A nanobody against an archaeal ACT domain-containing protein

The starting design was a nanobody modelled against a helix and neighbouring strands of an ACT domain-containing protein from a Candidatus Bathyarchaeota archaeon.

Target sequence: MCGEYMLSIDGIGSIDTVIKSLLVIRRSRLKFRSVEATTNGYGVKIKIRINGLDDEASWIARKIESIASIASVQLLKGDC

Starting nanobody, numbered sequentially along the chain: QVQLQESGGGLVQAGGSLRLSCAASGTSISFGGSGWYRQAPGKEREFVATIKSDGNLVYADSVKGRFTISRDNAKNTVYLQMNSLKPEDTAVYYCAVSDYSLPYLTYWGQGTQVTVSS

This is the structural model for those sequences.
């Protein structure tokens, strides 16, 4: 599906890290599809599915990576 | 063509130390974030330590105080110094390097096995 992306996010902390990530997306022009978040003994893993333009998806990935409790962000492109 | 080559894994007794290296080619480790991840059998891959694009370091709670991530930009290499190793550190360790150019991309190494015996 053209314009579909998944953000695969690793971070520390808990629900606050999830909320901060979602707030970045809420302020964007990307269309939110779903969020999946789990915690383990080592941190939080978040997967967010979105639709939008390549430039904005890449810019949002960088914005999320800049959050202090985020360790890494991977942007995975859907089929096109 | 981007390639990441991990080295330095092996078998070590609990309490021991290992130093992992990840040599990158085809991209620069200074173009974004880089880090180490690990995957034990039957578990999801989890982050261990990262150097973010702004230079800040983030460690998983389970390794904080025992592991140290560093990089050498001149050698285009990322390191993980692992001290006070425990059996639960046993996993395949993967290097990852992100290029924050458009499109936003992350590259992965093949992995190196670390086995910590009790």
């Amino acid at each position: 599906m053209c314009g579909e992306y998944m953000l695969s996010i690793d971070g520390i902390g808990s629900i606050d890290t999830v909320i901060k990530s979602l707030l970045v997306i809420r302020r964007s022009r990307l269309k939110f599809r779903s969020v999946e978040a789990t915690t383990n003994g080592y941190g939080v893993k978040i997967k967010i599915r979105i639709n939008g333009l390549d430039d904005e998806a890449s810019w949002i990935a960088r914005k999320i990576e800049s959050i202090a409790s985020i360790a890494s962000v991977q942007l995975l492109k859907g089929d096109c | 063509q981007v390639q990441l080559q991990e080295s330095g894994g092996g078998l070590v007794q609990a309490g021991g130390s290992l130093r992992l290296s990840c040599a990158a080619s085809g991209t620069s480790i200074s173009f974004g974030g880089s880090g180490w991840y690990r995957q034990a059998p039957g578990k999801e891959r989890e982050f261990v330590a990262t150097i973010k694009s702004d230079g800040n370091l983030v460690y998983a709670d389970s390794v904080k105080g025992r592991f140290t991530i560093s990089r050498d930009n001149a050698k285009n290499t990322v390191y993980l110094q692992m001290n006070s190793l425990k059996p639960e550190d046993t996993a395949v360790y993967y290097c990852a390097v992100s290029d924050y150019s458009l499109p936003y991309l992350t590259y992965w190494g093949q992995g190196t096995q670390v086995t910590v015996s009790s």

All structures and binding changes here came from computation, and none was measured.

In CDR3, Y104 lay across target S58, A61, R62 and V73 to L75, while Y100 leaned on target R62 and E65. In CDR2, T50 and V58 met target A71, and K52 hydrogen-bonded to the target backbone at E65, I67 and I70. Framework residues Y37, F47 and W108 reached the target's strands. Each trial was compared with the parent sequence, the best design so far, and its substitutions were kept only if it came out ahead.

Trial 1 made T50→F + V58→F + Y100→R, and predicted binding went up. V58 had reached only target A71, whereas F58 also covered I12, S69 and I70. F50 gave up threonine's hydrogen bond to the target's A71 backbone but lay against A71 and S72. R100 kept the backbone hydrogen bond to target R62 without tyrosine's packing. Elsewhere, binder Y37 gained target D10 and binder E44 formed a salt bridge with target K47, while binder R45 and S53 lost hydrogen bonds. Fuller coverage of a largely nonpolar patch may have helped, though no substitution could be credited alone. All three entered the parent sequence.

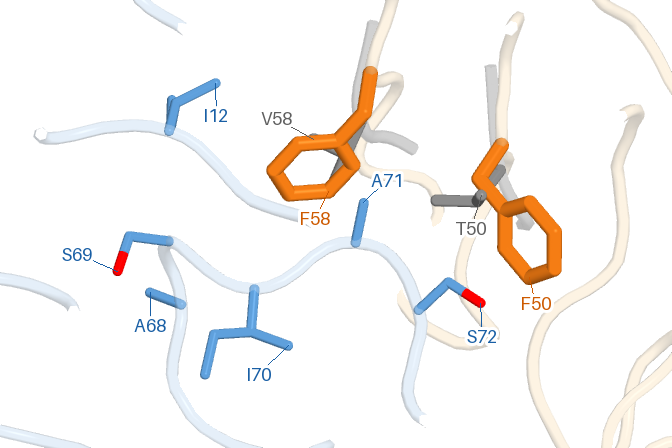
V58→F and T50→F beside target I12 and A68 to S72, with old side chains gray, new ones orange and target residues blue. The close-ups each come from a single predicted structure, whose polar contacts are dashed; the discussion ignores those that don't recur across predictions.

In trial 2, F50→L + F58→R + L102→H was a long step backward in predicted binding. No reliable pose emerged, leaving only the old contacts to reason from. L102 had merely grazed the target, so the likelier cost was removing both rings and bringing a charge to target I12 and I70.

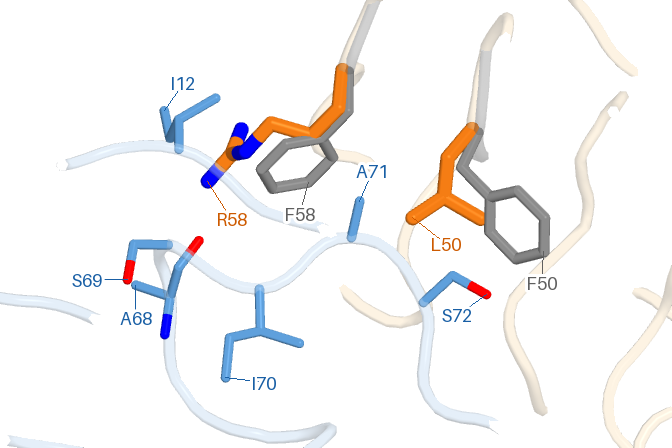
F58→R and F50→L laid onto the parent's pose, near target I12, I70 and A71.

With F50→Y + K52→M + P103→R, trial 3, modelled binding deteriorated sharply, and the nanobody could not be placed with confidence. Methionine cannot make lysine's hydrogen bonds to the target backbone at E65, I67 and I70. That was one plausible cost, alongside a new hydroxyl near target A71 and the loss of a proline that may have shaped CDR3.

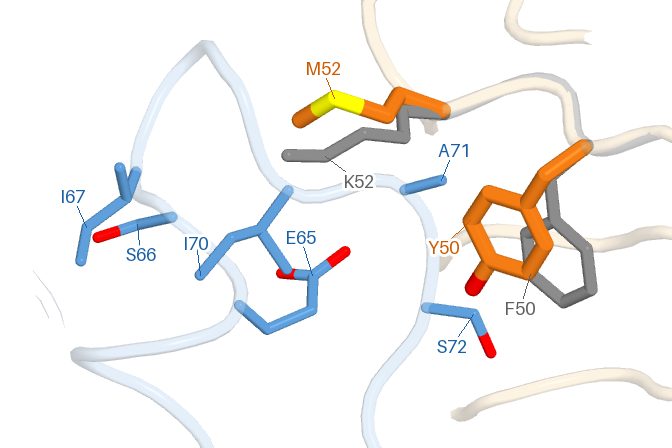
K52→M and F50→Y laid onto the parent's pose, near target E65, I67, I70 and A71.

Introduced in trial 4, F58→E + Y104→S was a major setback for predicted binding. The pose was uncertain. Glutamate would bring a charge to the patch around target I12, and serine is too small to span target A61, R62 and V73 as tyrosine had.

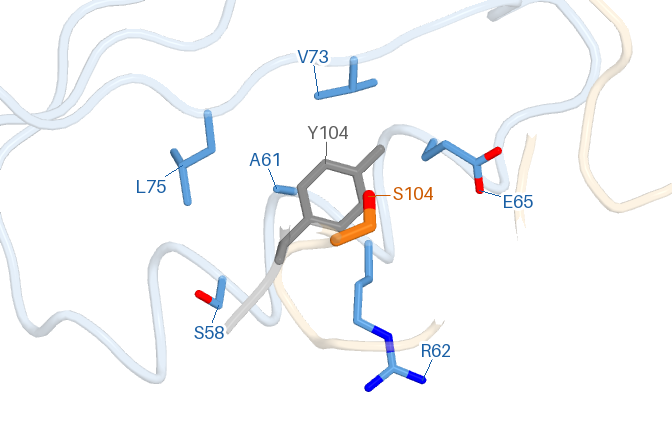
Y104→S laid onto the parent's pose, facing target A61, R62, V73 and L75.

For trial 5, F58→S + L102→Y + T106→P, the prediction was far weaker binding. Again there was no dependable pose. Serine could hardly replace the ring over target I12 and I70, and proline could not be expected to keep T106's hydrogen bond to the target's V73 backbone.

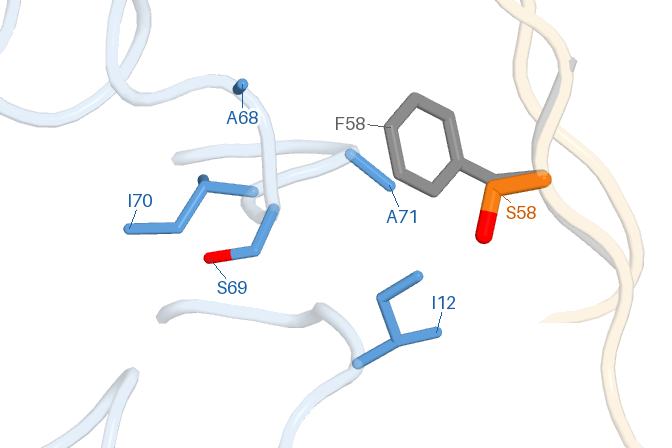
F58→S laid onto the parent's pose, near target I12, S69, I70 and A71.

Trial 6, F50→Y + F58→Y + R100→E, fell far behind the parent sequence in computed binding and gave no trustworthy placement. Both rings remained, but their new hydroxyls may have been poorly accommodated around target A71. The charge reversal at binder position 100 also put an acid near target E65.

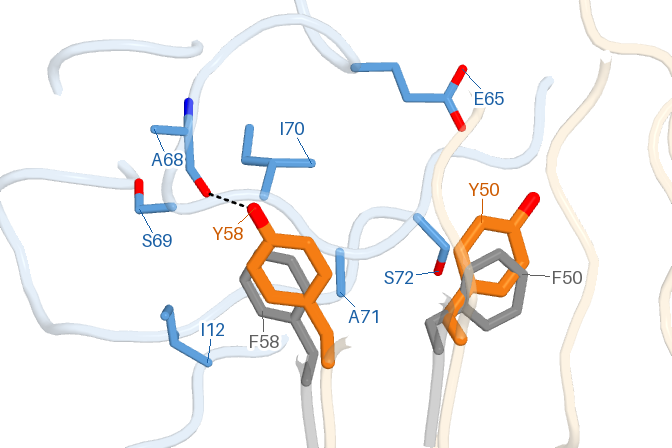
F58→Y and F50→Y beside target I12, E65 and A68 to S72.

With Y104→F alone in trial 7, predicted binding deteriorated greatly. The ring still lay against target S58, A61, R62 and V73, added L75 and kept its backbone hydrogen bond to target S58. The hydrogen bond to the target's V73 backbone was gone. That may have mattered in this parent sequence, though it was a small visible change for so large a drop.

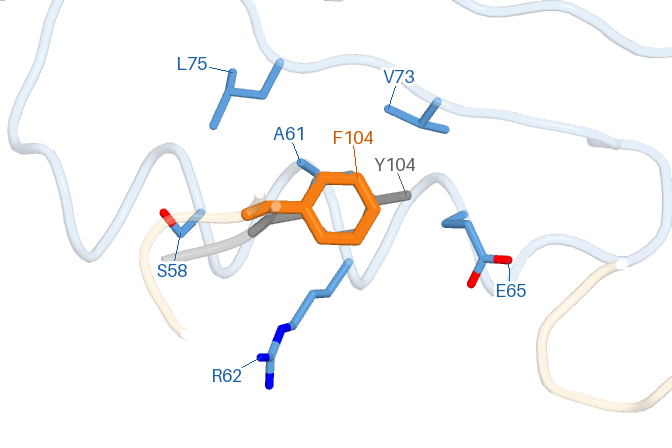
Y104→F among target S58, A61, R62, V73 and L75.

In trial 8, F58→Y + P103→R + Y104→E was a severe setback for modelled binding. No convincing pose was found. P103 had only brushed target S58, but Y104 had been extensively engaged, and a carboxylate seemed a poor replacement for its ring against target A61 and V73.

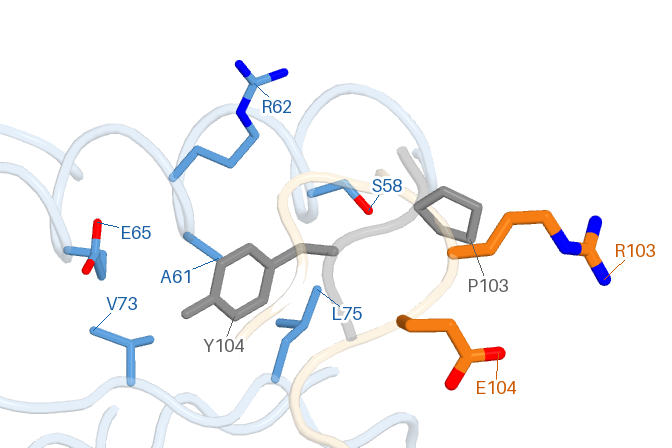
Y104→E and P103→R laid onto the parent's pose, near target S58, A61, R62 and V73.

Trial 9 made G33→I + F50→W + Y104→R, and predicted binding went far down. The nanobody adopted a different pose. I33, in CDR1, met target A71, and W50 reached target G11, I12, S69 and A71 and hydrogen-bonded to the A68 backbone. R104 found no stable partner. The new CDR1 and CDR2 contacts apparently could not make up for leaving the old arrangement.

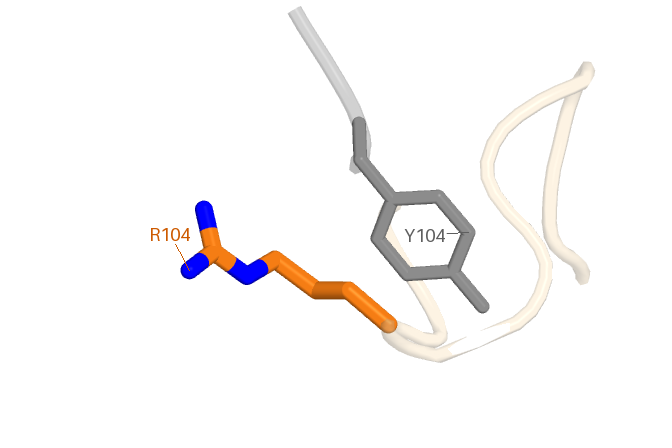
Y104→R with the old binder laid onto the new pose and no target residue close enough to draw.

In trial 10, F58→M + L102→W was a large step backward in expected binding. M58 touched the same target residues as the phenylalanine, and W102 reached target D55. Binder R45 regained a hydrogen bond to target K45, while binder D61 lost one to target Y42. These contacts did not explain the size of the loss.

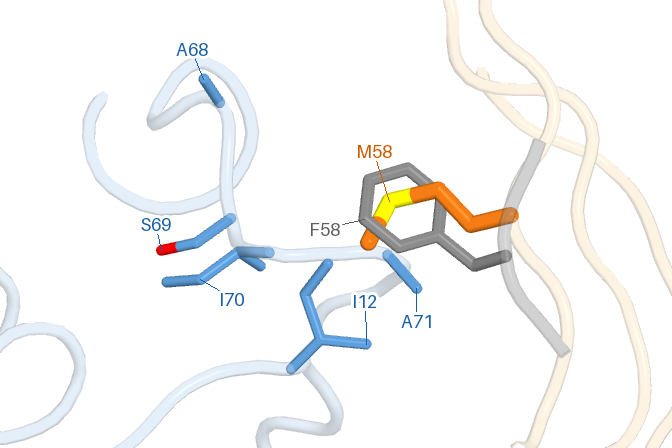
F58→M beside target I12, S69, I70 and A71.

With F50→Y alone in trial 11, computed binding deteriorated steeply. Y50 still rested against target A71 and S72, but its hydroxyl gained no hydrogen bond to the target, and binder Y104 lost its bond to the target's V73 backbone. The extra oxygen may have shifted the fit. This substitution could therefore have contributed to the losses in trials 3 and 6.

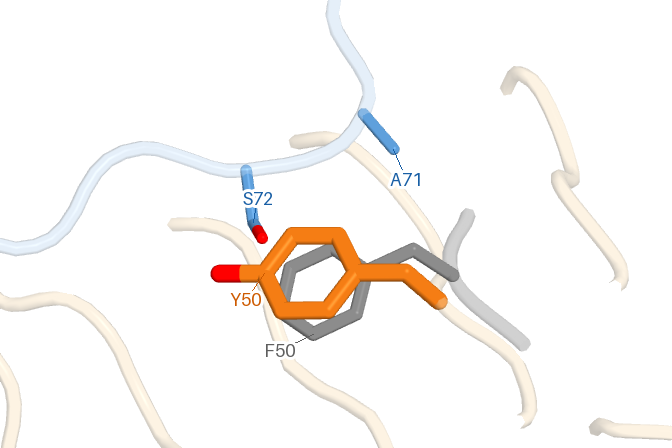
F50→Y against target A71 and S72.

Introduced in trial 12, S98→T was an improvement for predicted binding. Serine had made no lasting target contact, and threonine only grazed target V73. Nearby, however, binder R100 gained hydrogen bonds to target S66 and the R62 backbone. The branched side chain perhaps steadied CDR3 and helped position the arginine. T98 joined the parent sequence.

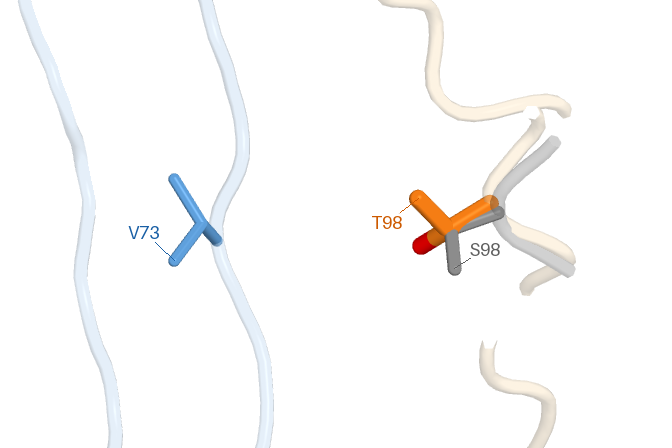
S98→T near target V73.

For trial 13, Y104→A, the prediction was much weaker binding. Tyrosine had spanned target S58, A61, R62, E65, V73 and L75, whereas alanine held none of them. Binder L105 picked up target V73, but K52 and R100 both lost contacts. This single substitution suggested that the large ring also supported the interface around it.

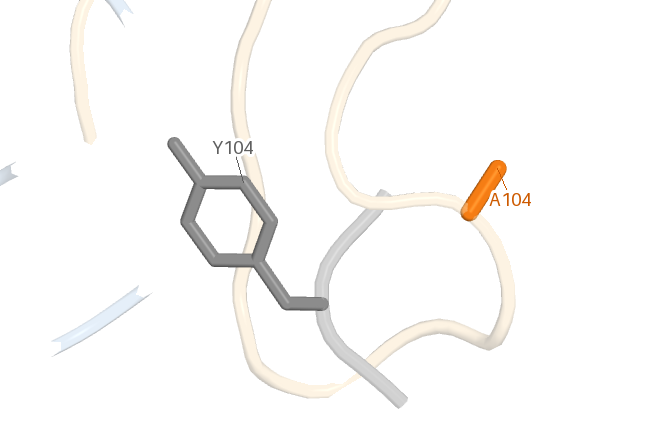
Y104→A with the old binder laid onto the new pose and no target residue close enough to draw.

Trial 14, F50→Q + F58→S + Y104→L, fell far short of the parent sequence in modelled binding. The model found no credible placement. Losing the rings from both the target's A71 patch and its helix-strand surface probably removed too much packing, so the trial said little about leucine itself.

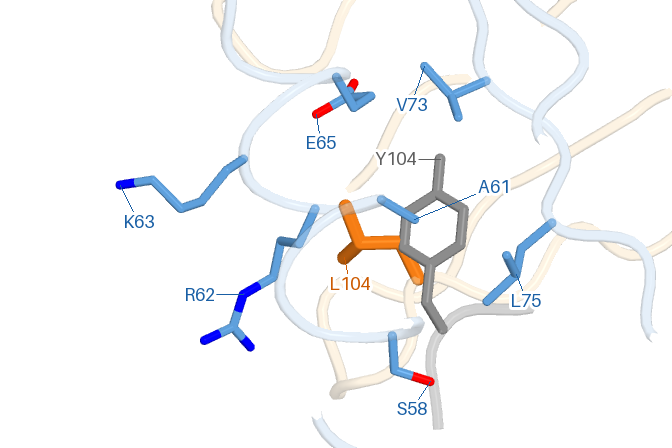
Y104→L laid onto the parent's pose, near target S58, A61, R62, V73 and L75.

With L102→R + Y104→Q in trial 15, predicted binding deteriorated. Q104 kept no persistent contact, and R102 only skimmed target R62, where leucine had rested on target S58. Binder K52 gained a salt bridge and T98 a hydrogen bond, both with target E65, although K52 lost other contacts. The polar gains seemingly fell short of replacing the ring.

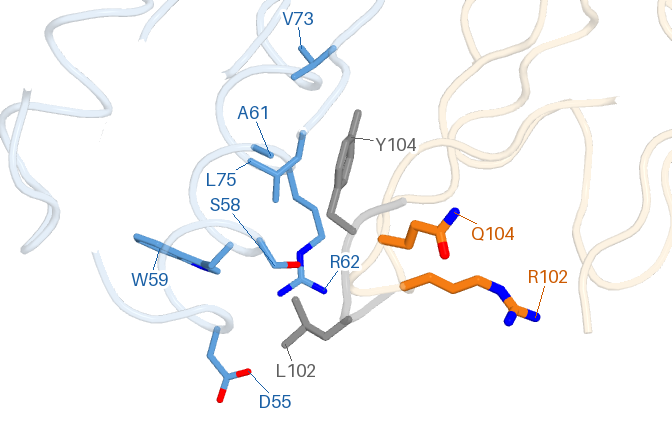
Y104→Q and L102→R near target D55, S58, R62 and V73.

In trial 16, T106→P was a heavy setback for computed binding. Proline sat against target Q74, which threonine had only brushed in this parent sequence. Binder Y104 and L105 gained contacts, but Y37 lost packing with target D10, K52 lost packing with target E65, and R100 lost its bond to the target's R62 backbone. Such scattered changes suggested that proline's constrained backbone had altered how the nanobody sat.

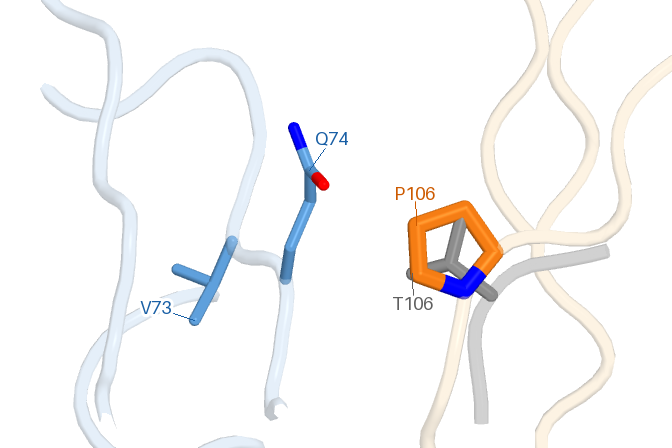
T106→P beside target V73 and Q74.

Trial 17 made S101→G + Y104→F, and predicted binding went up. F104 kept all of tyrosine's packing and its backbone hydrogen bond to target S58, losing the bond to the V73 backbone. G101 lightly touched target S58, where serine had made no regular contact. Binder T106 settled against target Q74, while K52 and L102 each lost some packing.

Y104→F had fared badly in trial 7, so its effect appeared to depend on context, and the hydroxyl was not indispensable. Glycine's flexibility may have let the ring seat better, but T98 was also new since then, and their contributions were not separated. Both substitutions entered the parent sequence.

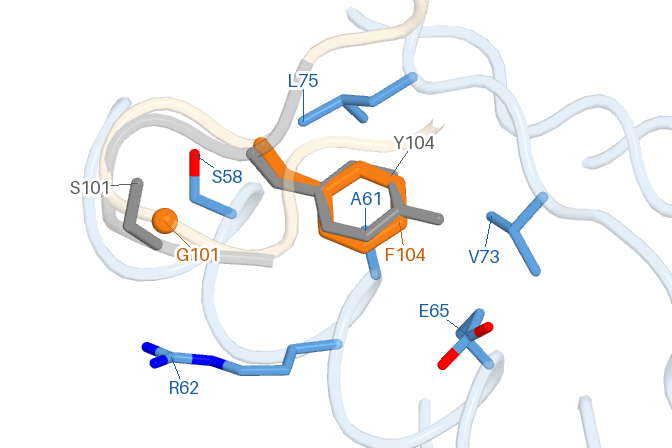
Y104→F and S101→G near target S58, A61, R62, V73 and L75.

In trial 18, G101→R was a step backward in expected binding. Arginine lost glycine's light touch on target S58 and found no partner of its own, and binder F104 lost contact with target L75. This fitted the idea that a small, flexible residue here helped seat the ring.

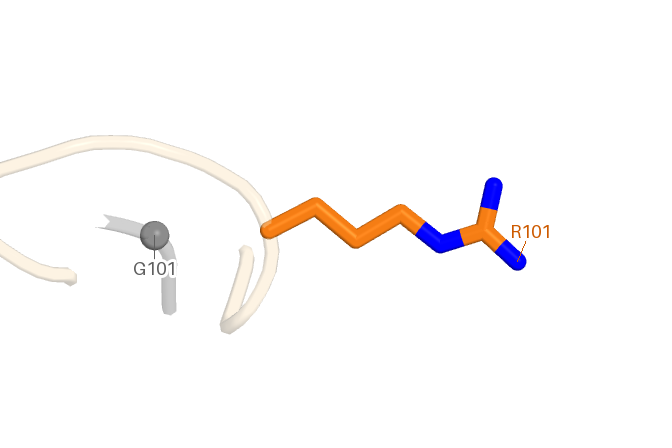
G101→R, with no target residue close enough to draw.

With L102→A + T106→H in trial 19, modelled binding deteriorated. H106 stayed against target Q74 but lacked the hydrogen bond to the V73 backbone that T106 made in this parent sequence. A102 only grazed target R62, losing leucine's faint contacts with target D55 and S58. Either change could have outweighed the new contacts of binder R100 with target E65 and G101 with target R62.

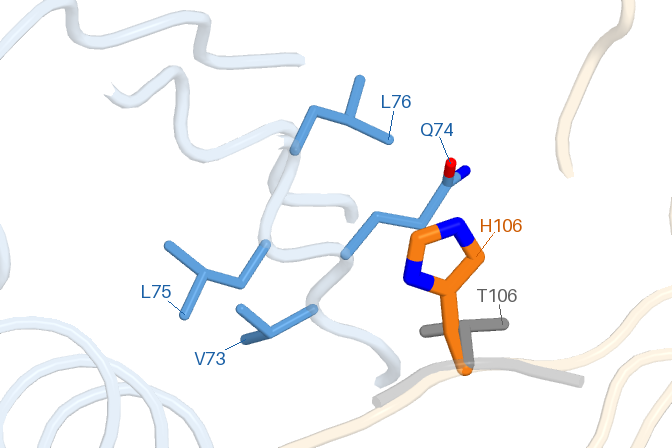
T106→H beside target V73 to L76.

The best design overall came from trial 17 and carried T50→F + V58→F + S98→T + Y100→R + S101→G + Y104→F. It had a confidently modelled interface and was predicted to bind far better than the start.

Final sequence: QVQLQESGGGLVQAGGSLRLSCAASGTSISFGGSGWYRQAPGKEREFVAFIKSDGNLFYADSVKGRFTISRDNAKNTVYLQMNSLKPEDTAVYYCAVTDRGLPFLTYWGQGTQVTVSS

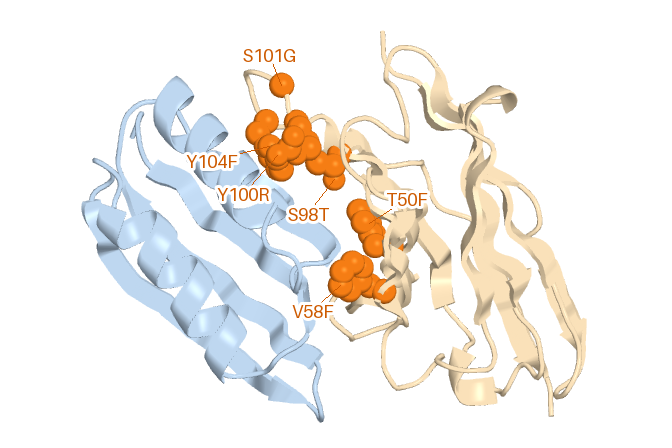
The final complex, with the target pale blue, the binder pale orange and side chains that differ from the start as orange spheres.

The predictions favored aromatic cover at two sites on this target. Phenylalanines at binder positions 50 and 58 covered the patch formed by target I12 and S69 to S72. A ring at binder position 104 spanned the helix around target A61 and R62 and the strand at V73 and L75, with phenylalanine preferred only in a design carrying T98 and G101.

Around these rings, the favored design kept K52 for the target backbone at E65, I67 and I70, and R100 for a salt bridge with target E65 and hydrogen bonds to R62 and S66. T106 met target V73 and Q74, while framework Y37, E44, F47 and W108 engaged the strands. Within CDR3, the predictions preferred threonine to serine at 98 and glycine to arginine at 101, probably for loop shape.

The clearest things to avoid, by these predictions, were tyrosine at binder position 50, alanine at 104 and proline at 106. Every design that replaced F58, or put a nonaromatic residue at 104, also fared worse, although nearly all carried other substitutions too.